Mutations in a nanobody modelled against toxin ParE1/3/4

The nanobody covers a surface of the bacterial toxin ParE1/3/4 formed by its N-terminal strand and the two helices that follow. All structures and effects described here come from computation, not experiment.

Target sequence: MQVKWLKKALQNLDAEAEYIAEKDPAAARTVVQRIVNSISLLPETPTLGRPGRIPGTRELIVVDTRYIVPYRVRPRLRRIEILRIFHSSRRPPNRW

Starting nanobody: EVQLVESGGGLVQAGGSLRLSCVASGIDFFRRRKAWYRQPPGNERDWVATIGRWIDHYADSVKGRFTVSRDNAKNTLYLQMNSLEPEDTATYYCWDIKKEIWGQGTLVTVSS

The two are predicted to dock like this:
Amino acid sequence: MQVKWLKKALQNLDAEAEYIAEKDPAAARTVVQRIVNSISLLPETPTLGRPGRIPGTRELIVVDTRYIVPYRVRPRLRRIEILRIFHSSRRPPNRW
Amino acid sequence: EVQLVESGGGLVQAGGSLRLSCVASGIDFFRRRKAWYRQPPGNERDWVATIGRWIDHYADSVKGRFTVSRDNAKNTLYLQMNSLEPEDTATYYCWDIKKEIWGQGTLVTVSS
């Protein structure tokens, strides 16, 4: 299975990292690495995330961060689609 | 206004190499947050690689074969593509993550 980062997910990661980096560049790097590393586990274990709030999705909780990664498993396409990255204190959108 | 222009595509035999360039013009090149995408014939655009401020990361299908780099003095991103396979045939696009701007694309054709 291959991981596909959707455009919004790349934008989310970039915006969150930039926000953190304004005050603490080392923390921004650490958070980015943890998010990317956690996502890299999904090809081997697509069910690692919990069932998502939006039907047909799952949510990966990124350990030691406050970030959540909604994703979708597309078995016929052999893909895992990274839909968003958001802070756990925010409401997810009604749809992706 | 930011503009992105890709170049360096062409016809290459399997096992060959190409280096793509993405030249950025405008005020936002300092952000340096770009991605490479590719669109195989008849398919949707797929993510290839991201050049980031902190880490670079790659699609599984290109890891170990493709490398991103940048030249800040020239406002240019590069995609070095090695060990090319026919499945790498696509139009390659540079995408500015923050401004949501695409280049016009450069065609790479890998023949057997």

Numbering is sequential along each chain and follows no antibody scheme. Mutations are always in the binder. Each candidate is built from and compared with the parent, the best design so far.

The first candidate changes G to T at position 52 in CDR2, where glycine has no steady target contact. Modelled binding rises sharply, and this becomes the parent. Threonine only grazes target D14, but binder R33, R53 and W54 gain contacts with target E18, so it may act by positioning its neighbours.

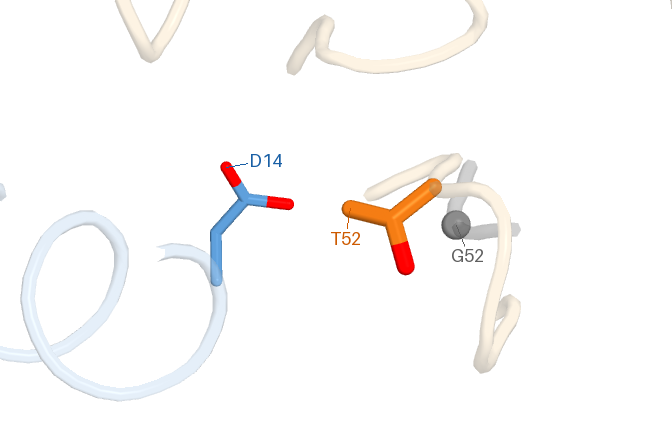
G to T at position 52 beside target D14, with the old side chain gray, the new one orange and target residues blue. In every panel, a dashed line is a polar contact in that particular model; the discussion ignores those that don't recur across predictions.

Next comes R to V at position 33 in CDR1, where arginine forms salt bridges with target D14 and E18. This binder is predicted to underperform the parent, which stays. Valine makes no steady contact and cannot hydrogen-bond to either acid; a new salt bridge from binder K98 to D14 apparently does not compensate.

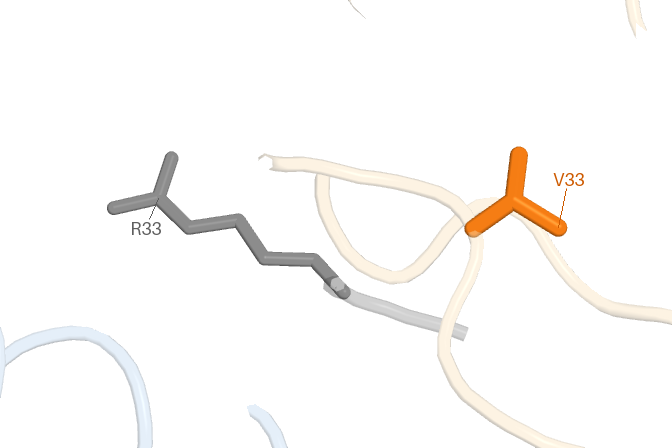
R to V at position 33, with the old binder laid onto the new pose and no target residue close enough to draw.

R to H at position 33 is then paired with I to D at position 55 in CDR2, replacing the same arginine and an isoleucine resting on target V32 and V36. A large impairment is probable, and both are dropped. No reliable pose emerges. A charge facing valines is plausibly costly, but the two effects cannot be separated.

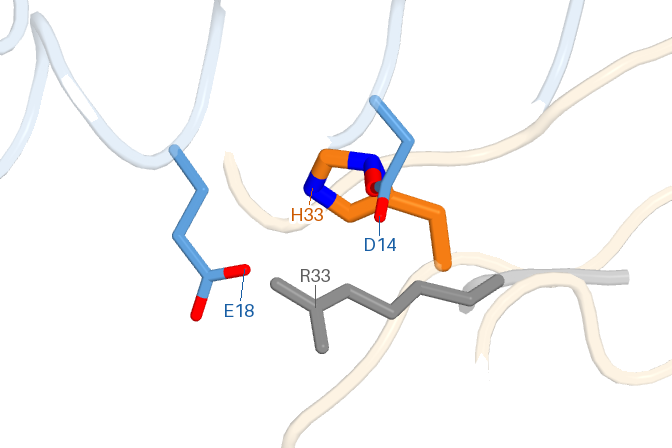
R to H at position 33, with target D14 and E18.

The next mutation is H to L at position 57 in CDR2, where histidine lies against target W5. Predicted affinity increases, and leucine is carried forward. It touches both W5 and V36, while binder T50 reaches target L10 and binder D60 meets the target strand. A nonpolar side chain seems to suit this hydrophobic patch.

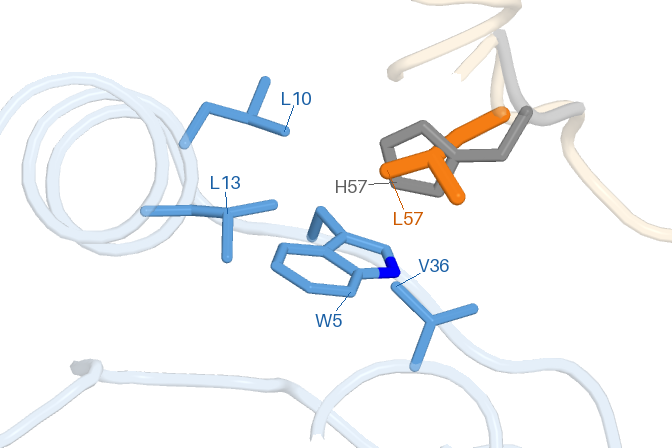
H to L at position 57, with target W5, L10, L13 and V36.

I to F at position 55 replaces the isoleucine touching target V32 and V36. Binding rises in the model, giving a new parent. Phenylalanine gives up V36 but spans L13, D14 and V32, probably filling the space between the helices better.

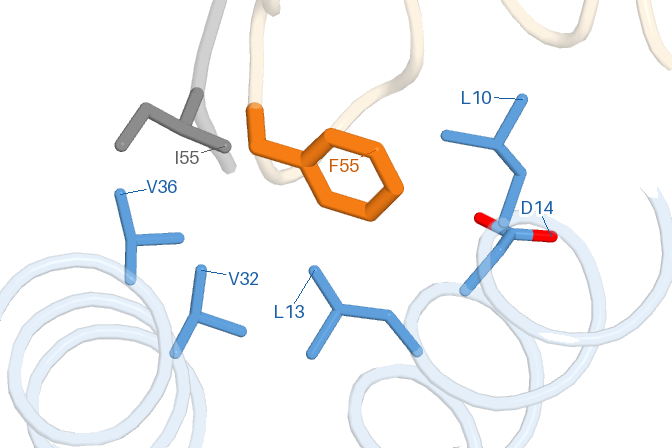
I to F at position 55, with target L13, D14, V32 and V36.

R to Y at position 53 in CDR2 removes an arginine that forms a salt bridge with target E18. The candidate roughly matches the parent in predicted binding and is not kept. Tyrosine finds no steady contact, which suggests that the bridge contributes little.

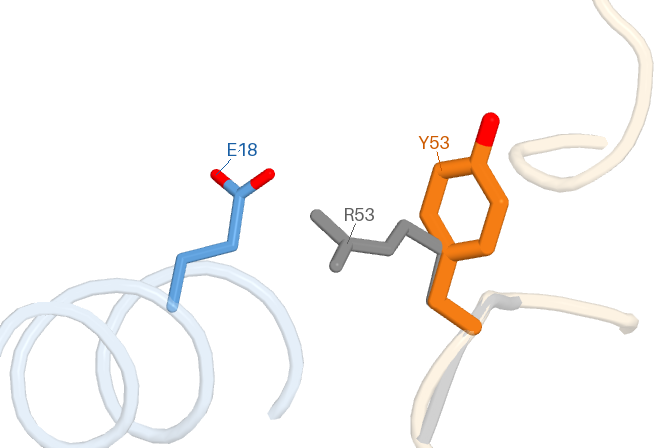
R to Y at position 53, with target E18.

The next candidate combines W to Q at position 54 in CDR2 with I to H at position 97 in CDR3. Tryptophan covers target A17, E18, A21, P25, A28 and R29 and hydrogen-bonds to E18; isoleucine touches target Q11 and bonds to it through the backbone. The prediction is a severe impairment, so the parent stands. Glutamine retains only A17, E18 and A21, and histidine has no steady contact. Either loss could be responsible.

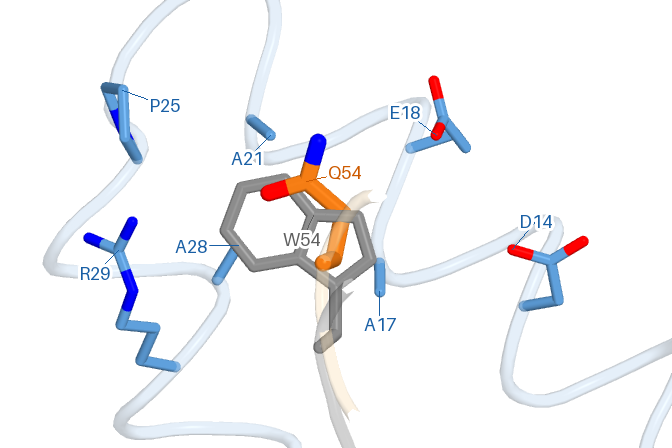
W to Q at position 54, with target A17, E18, A21, P25, A28 and R29.

T to M at position 52 lengthens a side chain that now rests on target D14. Computed affinity decreases steeply, and threonine stays. Methionine reaches target L13 instead, and binder W54 loses its hydrogen bond to target E18. The longer chain may crowd the loop.

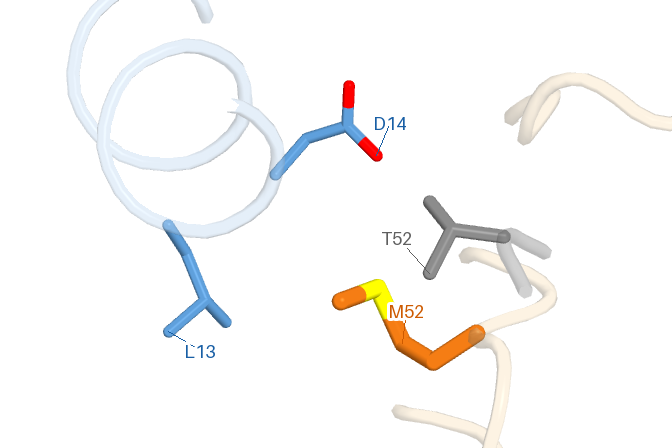
T to M at position 52, with target L13 and D14.

F to A at position 55 removes the ring lying across target L13, D14 and V32. Modelled binding drops, and the parent is unchanged. Alanine only brushes V32, probably leaving the space between the helices unfilled.

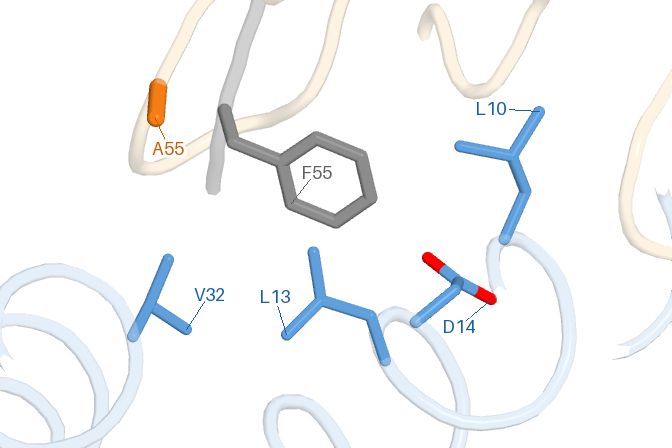
F to A at position 55, with target L13, D14 and V32.

W to L at position 54 replaces, this time alone, the tryptophan stretching from target A17 to R29. This binder is expected to bind less well than the parent and is set aside. Leucine keeps A17, E18, A21 and R29 but loses P25, A28 and the hydrogen bond to E18. Hydrophobicity seems insufficient without the breadth and NH group of the indole.

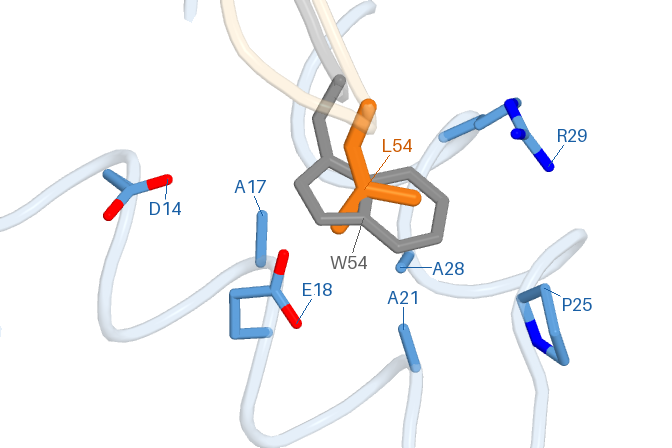
W to L at position 54, with target A17, E18, A21, P25, A28 and R29.

R to S at position 33 comes with I to L at position 97. Arginine touches target E18 and forms a salt bridge with D14, while isoleucine contacts target Q11. An improvement is probable, and both mutations enter the parent. Serine hydrogen-bonds to D14, which valine could not, and leucine adds target L10 while preserving the Q11 contacts. Neither can be credited alone, but arginine appears dispensable at position 33.

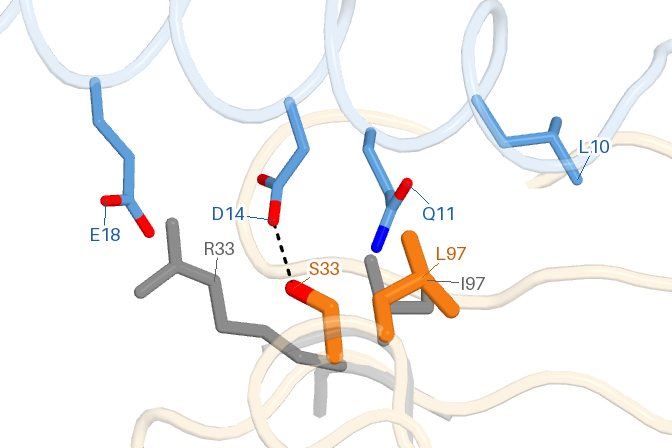
R to S at position 33 and I to L at position 97, with target L10, Q11, D14 and E18.

L to M at position 57 alters the residue bridging target W5 and V36. Predicted affinity decreases, so leucine remains. Methionine trades V36 for L13, and binder T50 and D60 lose contacts with target L10 and V3, respectively. Shape appears to matter here as well as hydrophobicity.

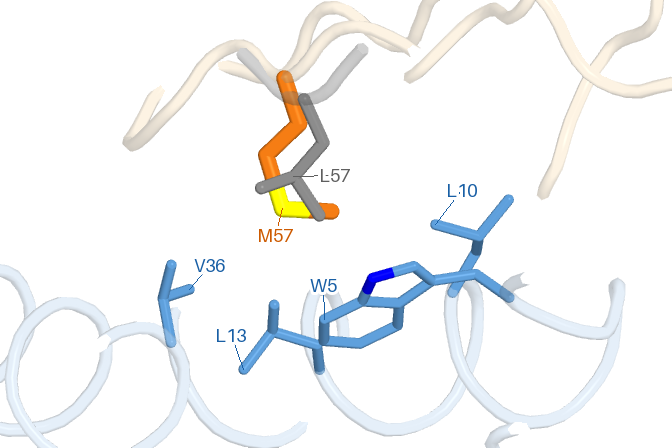
L to M at position 57, with target W5, L10, L13 and V36.

F to L at position 55 is tested with E to D at position 100 in CDR3. Phenylalanine touches target L13, D14 and V32, and glutamate hydrogen-bonds to target Q11. Binding falls in the model, and neither is retained. Leucine contacts V32 and V36, as isoleucine did, while aspartate exchanges Q11 for a salt bridge with target K7. Losing the ring would fit the other results at position 55, though aspartate may contribute.

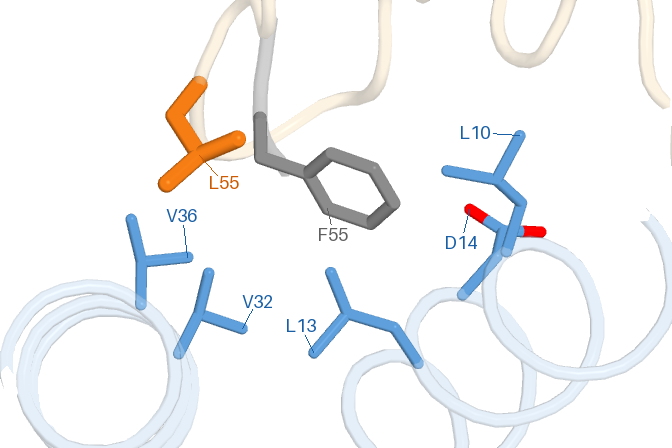
F to L at position 55, with target L13, D14, V32 and V36.

L to F at position 57 puts a ring where leucine touches target W5 and V36. The candidate trails the parent in predicted binding and is discarded. The pose shifts, and phenylalanine settles on target L10, L13 and V32, while binder T50 and T52 lose contacts. The ring is probably too bulky for leucine's place.

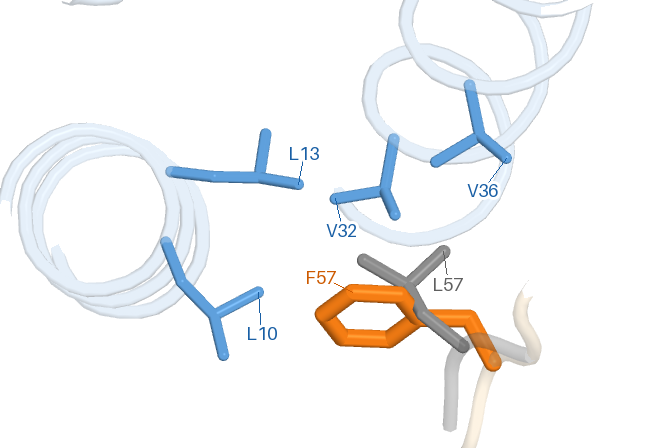
L to F at position 57, with the old binder laid onto the new pose, and target L10, L13, V32 and V36.

K to R at position 99 in CDR3 replaces a lysine with no steady target contact. The effect is probably neutral, and lysine stays. Arginine keeps the charge and likewise finds no partner.

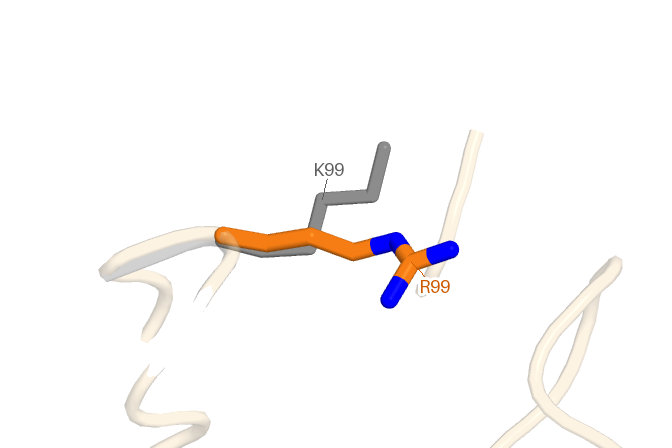
K to R at position 99, with no target residue close enough to draw.

R to T at position 53 replaces an arginine that now only skims target R29. Computed affinity is essentially maintained, and the parent is retained. Threonine, like tyrosine, has no steady contact, again suggesting a tolerant position.

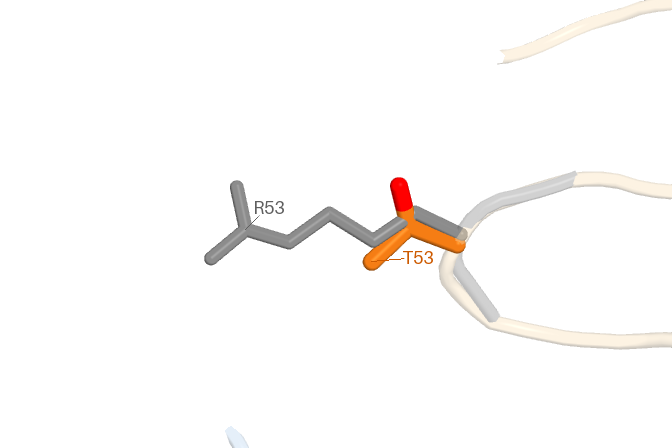
R to T at position 53, with no target residue close enough to draw.

L to T at position 97 replaces the leucine touching target L10 and Q11. Modelled binding drops sharply, and leucine is kept. Threonine preserves the Q11 contacts, including the backbone hydrogen bond, but misses L10, as does binder T50. Isoleucine also missed L10, so threonine's smaller size and polarity may add to the cost.

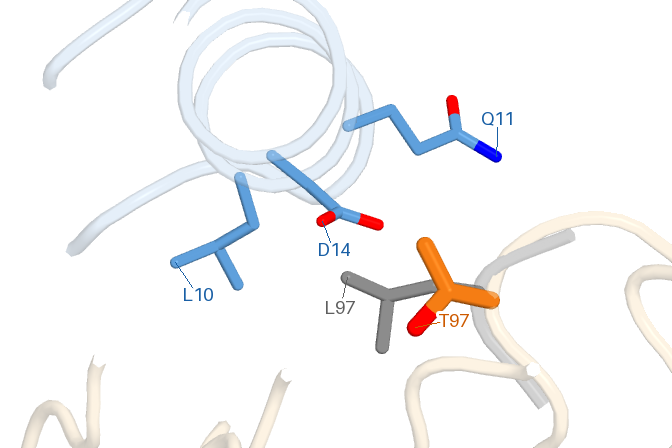
L to T at position 97, with target L10, Q11 and D14.

The best design carries S33, T52, F55, L57 and L97. Its modelled interface is confident, and it is predicted to bind far better than the starting nanobody.

Final sequence: EVQLVESGGGLVQAGGSLRLSCVASGIDFFRRSKAWYRQPPGNERDWVATITRWFDLYADSVKGRFTVSRDNAKNTLYLQMNSLEPEDTATYYCWDLKKEIWGQGTLVTVSS

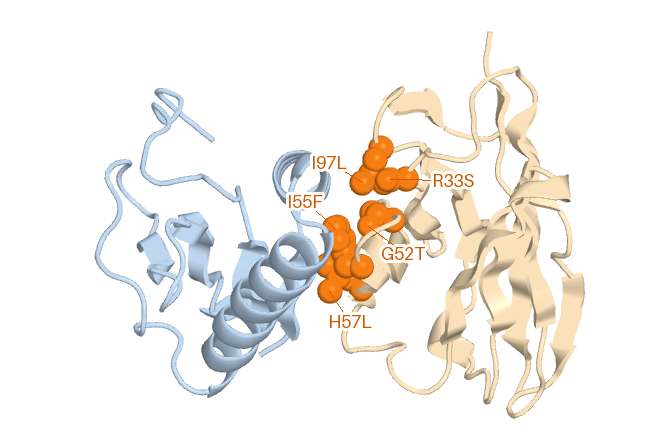
The final complex, with the target pale blue, the binder pale orange and side chains that differ from the start as orange spheres.

Against this target, the predictions favor close-fitting hydrophobic side chains along the two helices. These are tryptophan at binder position 54 over target A17, E18, A21, P25 and R29, phenylalanine at 55 across L13, D14 and V32, leucine at 57 between W5 and V36, and leucine at 97 against L10 and Q11. Beside target D14, they favor a compact threonine at 52 and, at least alongside L97, a hydrogen-bonding serine at 33. Binder Y37, D46, W47, T50, D60, W95 and W102 also contact the target strand or first helix but are untested, while positions 53 and 99 tolerate the changes tried.

The predictions disfavor smaller side chains at 54 and 55, methionine at 52, methionine or phenylalanine at 57, valine at 33 and threonine at 97. A negative charge at 55 and histidine at 33 or 97 are also suspect, although each appears only together with another mutation.